User: The target is the CRISPR-associated protein Csx3 from Sulfurimonadaceae, possibly a single domain of it: MIIFTSTKSILNSILITFEIEGGITDPEEVFSTPLPDVPQNMGVILSGRGPIWLYARLVHHFHPARWVAIHDPRIGYIVVQSHVKERHEGEILEGVI

The starting design is an antibody Fv: VH: QVQLVQSGAEVKKPGSSVKVSCKASGGSIRDFIVSWVRQAPGQGLEWMGWINPKYGTTNYAQKFQGRVIITADESSNTAYMELNSLKSEDTAVYYCAKVREDYDDYYINDYTFSLDIWGQGTMVTVSS VL: DIVLTQTPLSLPVSLGDQASISCRSSQSLLLSSGNNYLHWYLQKPGQSPKLLIYKTSELYSGVPDRFSGSGSGTDFTLKISRVEAEDLGVYFCSQIGYDLPFTFGAGTKLELK

How does it sit on the target?

Model: All structures and binding outcomes here are computational estimates, and none has been measured. H: and L: mark the heavy and light chains, each numbered sequentially, and unprefixed residues are the target's.

The interface centres on two target arginines. Arg74 is surrounded by H:Ile33, H:Tyr111 and H:Phe113 and forms a salt bridge with H:Glu101. Arg49 pairs with H:Asp110 and lies against L:Leu31 and L:Tyr98. In CDR-H3, H:Tyr107, H:Ile108 and H:Asn109 follow the loop around Gly50. In CDR-H2, H:Tyr55 rests on Ile75 and Ile92, and H:Thr58 hydrogen-bonds to Glu94.

Each design is compared with the parent sequence, meaning the best so far.

User: Is binding enhanced by L:Tyr98Phe?

Model: No, predicted binding is essentially unaltered, so the parent sequence stays. This CDR-L3 tyrosine hydrogen-bonds to Ser47, His71 and the Gly48 backbone. Phenylalanine lacks the hydroxyl but still lies against those residues, Arg49 and Pro73, which suggests that the hydrogen bonds add little.

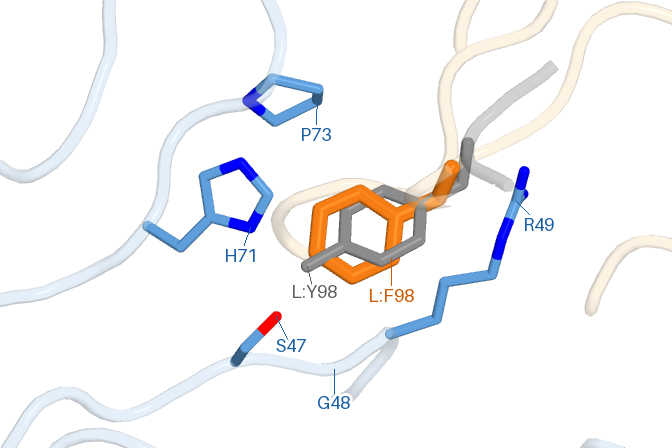
L:Tyr98Phe, with the old side chain gray, the new one orange, and target Ser47, Gly48, Arg49, His71 and Pro73 blue. Throughout, dashed lines are the polar contacts of just the one model drawn; only those that persist from model to model count as bonds in the text.

User: Should I expect H:Ile33Tyr/H:Ile108Pro/H:Tyr111Phe/L:Leu100Pro to leave binding intact, or change it?

Model: Expect a large change for the worse. No reliable bound structure emerges, so only the old contacts offer clues. H:Ile108 makes a backbone hydrogen bond with Gly50, which proline could disrupt. H:Ile33 and H:Tyr111 both flank Arg74, while L:Leu100 only grazes Ile97. No single mutation can be blamed.

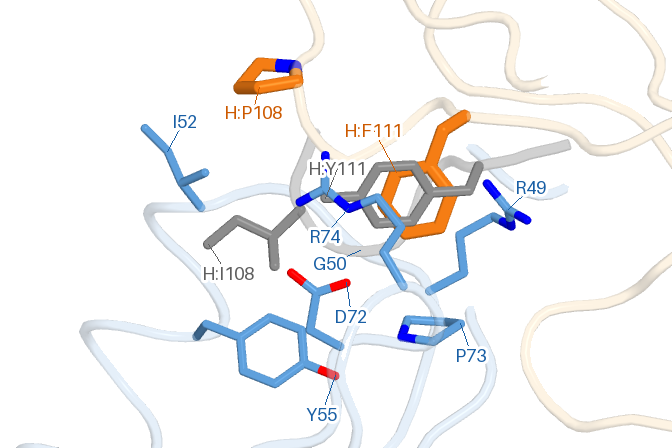
H:Tyr111Phe and H:Ile108Pro with target Arg49, Gly50, Ile52, Tyr55, Pro73 and Arg74.

User: Does H:Asn52Glu/H:Tyr111Glu leave binding intact?

Model: No, it severely impairs predicted binding, and the antibody cannot be placed with confidence. In the parent sequence, H:Asn52 hydrogen-bonds to the Arg74 backbone and H:Tyr111 covers Pro73 and Arg74. Glutamate might seem to suit an arginine, but it offers no ring for packing and may be repelled by Asp72.

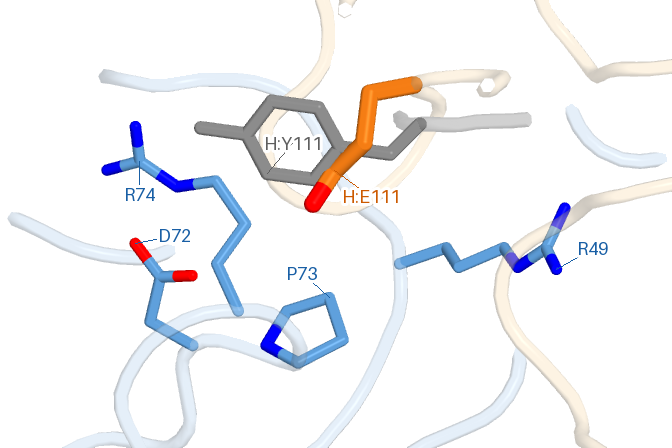
H:Tyr111Glu with target Arg49, Asp72, Pro73 and Arg74.

User: Does H:Tyr106Arg make this a better binder?

Model: No, it is predicted to be about the same and is not kept. This CDR-H3 tyrosine only brushes Pro51 and Ile52. Arginine gains a hydrogen bond to Ile52, but one between backbones, which makes no direct use of its charge.

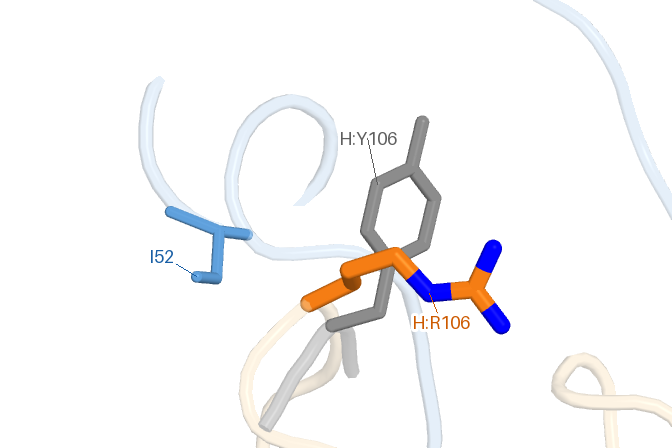
H:Tyr106Arg beside target Ile52.

User: Is binding enhanced by L:Ile96Gly/L:Tyr98Phe?

Model: Yes, predicted binding is enhanced, and this becomes the parent sequence. L:Phe98 gives up the hydrogen bonds but stays against Gly48, Arg49 and Pro73. That mutation is neutral alone, which points to L:Ile96Gly or the combination.

Neither L:Ile96 nor L:Gly96 steadily touches the target, so the effect is probably indirect, perhaps letting neighbouring loops settle differently. H:Tyr111 does trade its backbone hydrogen bond to Arg49 for a hydrogen bond to Asp72.

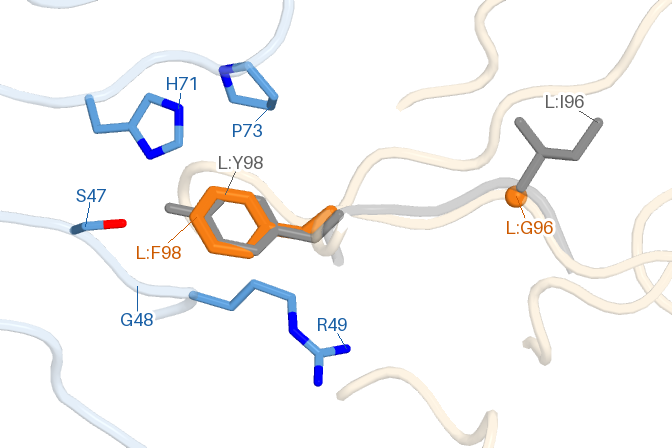
L:Tyr98Phe and L:Ile96Gly with target Ser47, Gly48, Arg49, His71 and Pro73.

User: Should I expect H:Trp50Tyr/H:Asn52Ser/H:Tyr111Val/L:Tyr37Glu to preserve binding, or change it?

Model: Expect it to become much worse. The polar contacts look attractive: H:Tyr50 bonds to the Pro73 backbone, H:Ser52 keeps the bond to the Arg74 backbone, and L:Glu37 forms a salt bridge with Arg49. However, H:Val111 hardly reaches Pro73 and loses the tyrosine's hold on Asp72 and Arg74. That loss plausibly outweighs the additions, though it is not isolated.

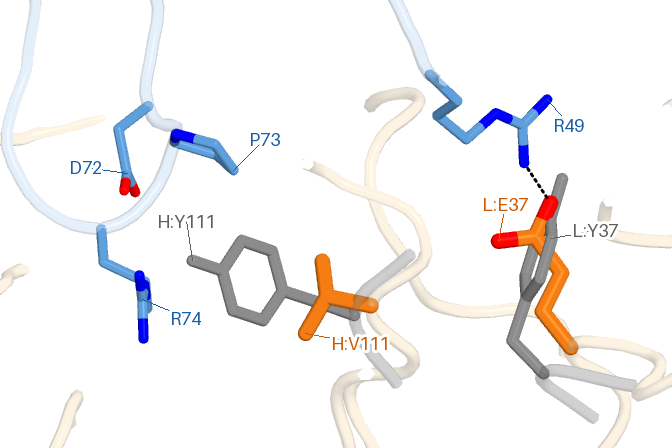
H:Tyr111Val and L:Tyr37Glu with target Arg49, Asp72, Pro73 and Arg74.

User: Does H:Gly56Ser/H:Tyr111Lys leave binding intact?

Model: No, it impairs modelled binding. H:Ser56, like the glycine, only skims Glu94. H:Lys111 gains a salt bridge with Asp72, but loses the packing against Pro73 and puts a positive charge near Arg74. H:Asn109 also loses its bond to Tyr55. With opposite charges so close together, this patch may prefer a neutral side chain.

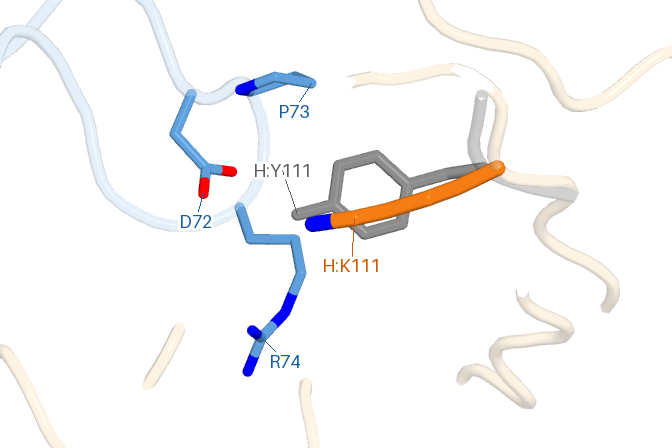
H:Tyr111Lys with target Asp72, Pro73 and Arg74.

User: Does H:Thr58Arg make this a better binder?

Model: Yes, it is predicted to, and it joins the parent sequence. This CDR-H2 position keeps its backbone hydrogen bond to Glu94, while the threonine's side-chain hydrogen bond gives way to a salt bridge. Nearby, H:Tyr60 comes to rest on Ile97. The gain belongs to this one mutation, probably because a long, positive side chain complements the glutamate.

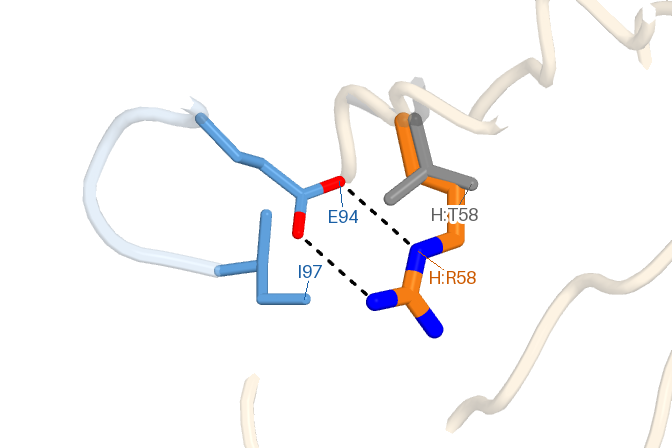
H:Thr58Arg with target Glu94 and Ile97.

User: Is binding enhanced by H:Phe113Met?

Model: No, computed binding is diminished. The CDR-H3 phenylalanine touches both Pro73 and Arg74, whereas methionine retains only Arg74. H:Trp50 now presses against both, but H:Arg58 loses its bonds to Glu94 and H:Tyr60 leaves Ile97. The rigid ring may help position the wider interface.

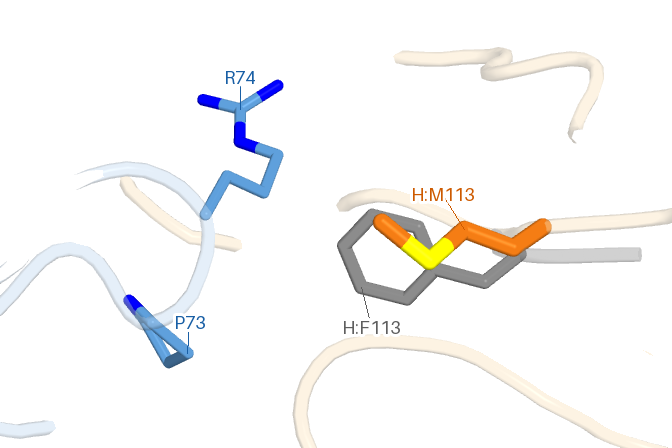
H:Phe113Met with target Pro73 and Arg74.

User: Should I expect H:Ile108Gln/H:Phe113Ile to leave binding intact, or change it?

Model: Expect a change for the worse. H:Ile108 sits on the helix residues Ile52 and Tyr55 and bonds to the Gly50 backbone, and the polar glutamine keeps none of this. H:Ile113 scarcely reaches Arg74 and leaves Pro73. Hydrogen bonds from H:Asn109 to His71 and H:Tyr111 to Asp72 also vanish, suggesting that one or both mutations unseat CDR-H3.

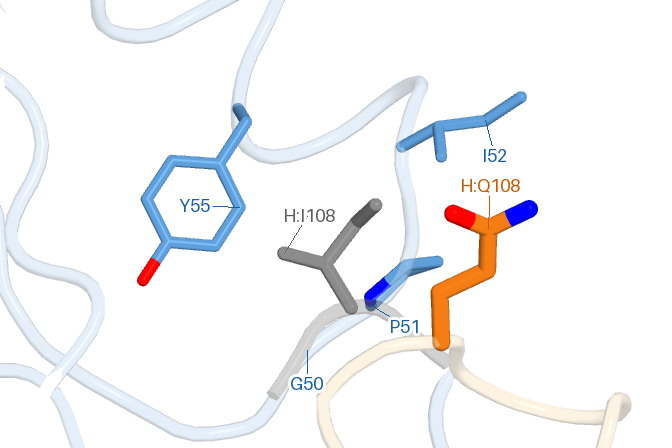
H:Ile108Gln with target Gly50, Pro51, Ile52 and Tyr55.

User: Does H:Glu101Gly/H:Tyr107Trp/H:Tyr111Phe/L:Phe98Trp leave binding intact?

Model: No, it is predicted to impair binding. Arg74 loses both its salt bridge with H:Glu101 and its hydrogen bond with H:Tyr111, whose bond to Asp72 goes too. H:Trp107 shifts from Ile24 and Thr25 toward Ile20, Gly23 and Arg49, while L:Trp98 touches the same residues as the phenylalanine. Stripping polar partners from Arg74 is a plausible cause, but the effects cannot be separated.

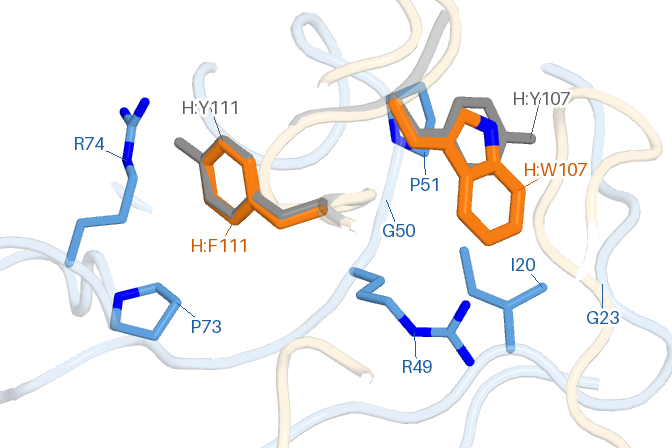
H:Tyr107Trp and H:Tyr111Phe with target Ile20, Gly23, Arg49, Gly50, Pro51, Pro73 and Arg74.

User: Does H:Asn59Leu/H:Tyr103Arg/H:Tyr107Phe/L:Leu31Ser make this a better binder?

Model: Yes, it does in the predictions, and all four mutations enter the parent sequence. H:Asn59 only grazes Pro73, whereas leucine settles against the hydrophobic Val96 and Ile97. H:Trp47 replaces H:Tyr60 on Ile97.

H:Phe107 gives up Ile24 and the hydrogen bond to the Thr25 backbone, keeps Gly50 and Pro51, and adds Ile20, Gly23 and Arg49. H:Tyr106 takes over Ile24, and H:Tyr111 loses its bond to Asp72. Neither H:Arg103 nor L:Ser31 makes steady contact. Better nonpolar packing is a reasonable explanation, although the credit belongs to the group.

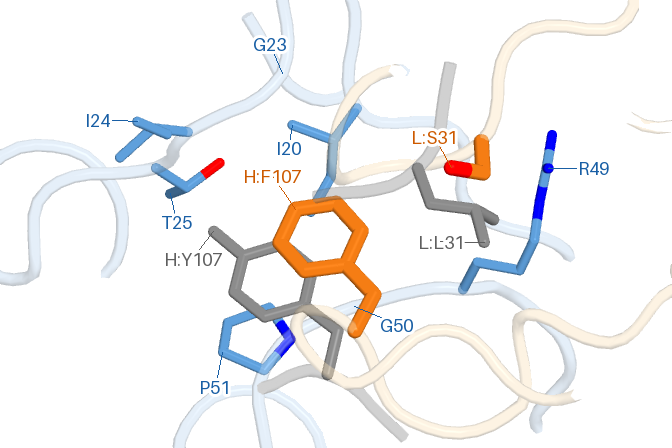
H:Tyr107Phe and L:Leu31Ser with target Ile20, Gly23, Ile24, Thr25, Arg49, Gly50 and Pro51.

User: Is binding enhanced by H:Val34Ile/H:Asp110Gly?

Model: No, predicted binding is diminished. H:Asp110 lies against Arg49 and balances its charge, and glycine has no side chain for either job. H:Tyr106 also slips off Ile24. The CDR-H1 position has no lasting target contact with valine or isoleucine, so the missing aspartate is the likelier cause.

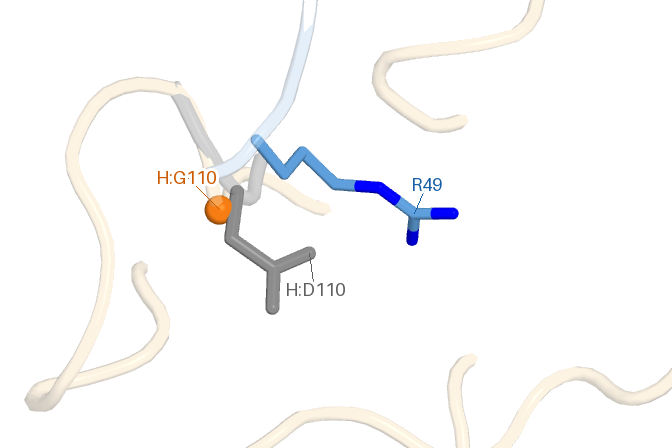
H:Asp110Gly beside target Arg49.

User: Should I expect H:Gly56Ser/L:Gly34Ser to leave binding intact, or change it?

Model: Expect it to stay intact, with no gain, so the parent sequence stands. H:Ser56 comes just within reach of Glu94, and L:Ser34, like the glycine, has no steady contact. H:Arg58 loses some packing against Glu94 but keeps its salt bridge. This tolerance suggests that lysine is the main problem in H:Gly56Ser/H:Tyr111Lys.

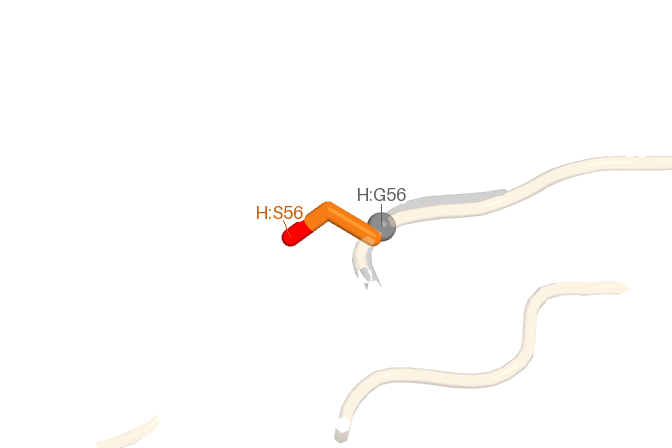
H:Gly56Ser, with no target residue close enough to be drawn.

User: Does H:Asp110Gly alone leave binding intact?

Model: No, it impairs computed binding. The salt bridge and packing with Arg49 disappear again, as does the contact between H:Tyr106 and Ile24. New contacts from H:Gln62 to Ile97 do not compensate. This mutation is therefore enough to do harm, probably through the lost charge pair and perhaps through a looser loop.

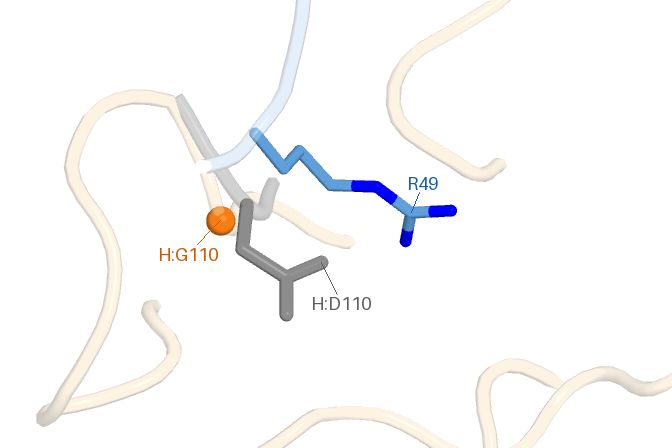
H:Asp110Gly beside target Arg49.

User: Does H:Tyr106Val/H:Asp110Glu/H:Tyr111Gly/L:Phe98Tyr make this a better binder?

Model: No, it is predicted to be a worse one. H:Val106 loses Ile24, H:Gly111 abandons Pro73 and Arg74, and L:Tyr98 retains only Pro73. H:Glu110 touches Arg49 but, despite its charge, forms no salt bridge, and L:Asp99 supplies one instead. H:Arg103 also ends up near the like-charged Arg74. Any of these losses, or the repulsion, could contribute.

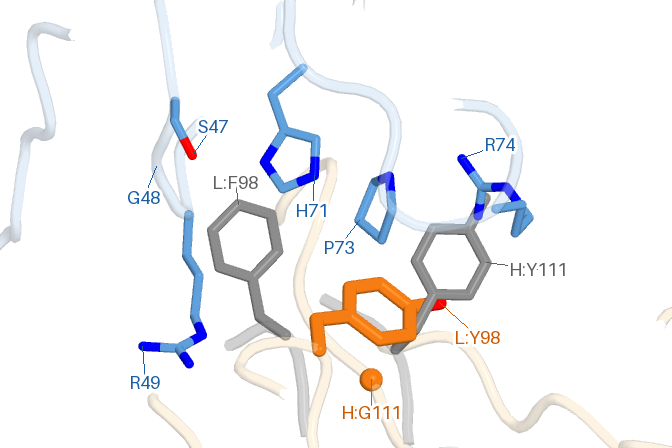
L:Phe98Tyr and H:Tyr111Gly with target Ser47, Gly48, Arg49, His71, Pro73 and Arg74.

User: Is binding enhanced by H:Ile33Leu/H:Arg58Tyr/H:Tyr106Lys/H:Phe113Leu?

Model: No, predicted binding is greatly diminished. H:Tyr58 loses the arginine's hold on Glu94 and merely brushes Gly95. Both leucines still meet Arg74, but H:Leu113 misses Pro73. H:Lys106 trades Ile24 for a backbone bond with Ile52, and H:Phe107 leaves Ile20 and Arg49. The single mutations at heavy-chain positions 58 and 113 make those two the leading suspects.

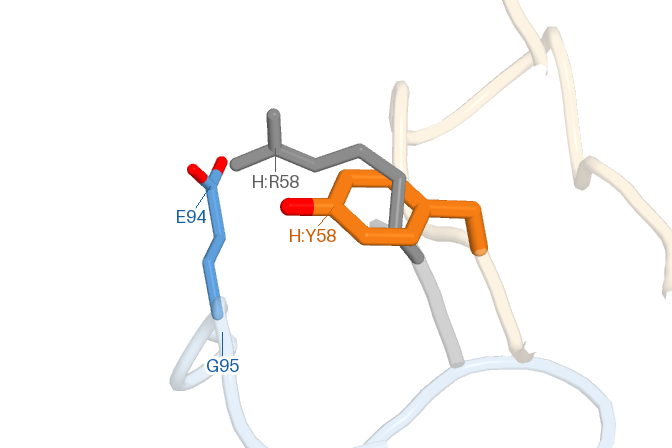
H:Arg58Tyr with target Glu94 and Gly95.

User: Which design is best overall?

Model: The one carrying H:Thr58Arg/H:Asn59Leu/H:Tyr103Arg/H:Tyr107Phe/L:Leu31Ser/L:Ile96Gly/L:Tyr98Phe. It is predicted to bind far better than the starting design, and its interface is modelled with confidence.

Its sequence is: VH: QVQLVQSGAEVKKPGSSVKVSCKASGGSIRDFIVSWVRQAPGQGLEWMGWINPKYGTRLYAQKFQGRVIITADESSNTAYMELNSLKSEDTAVYYCAKVREDRDDYFINDYTFSLDIWGQGTMVTVSS VL: DIVLTQTPLSLPVSLGDQASISCRSSQSLLSSSGNNYLHWYLQKPGQSPKLLIYKTSELYSGVPDRFSGSGSGTDFTLKISRVEAEDLGVYFCSQGGFDLPFTFGAGTKLELK

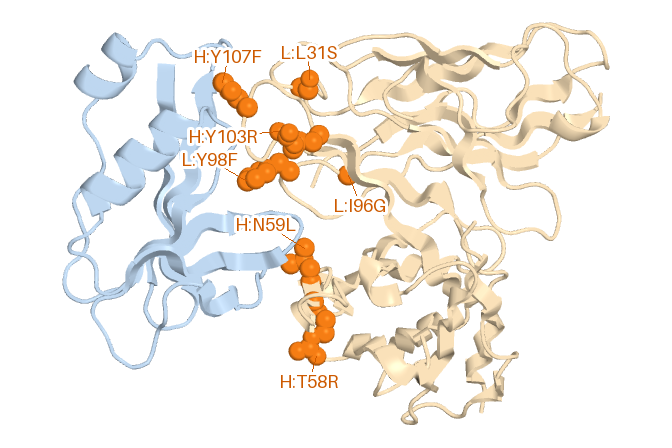
The whole final complex, with the target pale blue, the binder pale orange, and side chains that differ from the start as orange spheres.

User: What does this target want from a binder?

Model: The predictions favor aromatic rings against Pro73 and Arg74, supplied by H:Tyr111 and H:Phe113, and opposite charges at two sites: H:Asp110 for Arg49 and H:Arg58 for Glu94. Single mutations support the last three. Every design replacing H:Tyr111 fares worse, though each carries other mutations too.

They also favor nonpolar packing, on evidence from combined mutations: H:Phe107 over Gly50 and Pro51, H:Ile108 on Ile52, and H:Leu59 on Val96 and Ile97. In CDR-L3, L:Phe98 manages without a hydroxyl and does well alongside L:Gly96.

The changes to avoid are small or charged replacements for H:Tyr111, non-aromatic ones for H:Phe113, proline or glutamine in place of H:Ile108, and removing the charge from H:Asp110 or H:Arg58. In these predictions, an extra salt bridge does not rescue a design that gives up the central packing.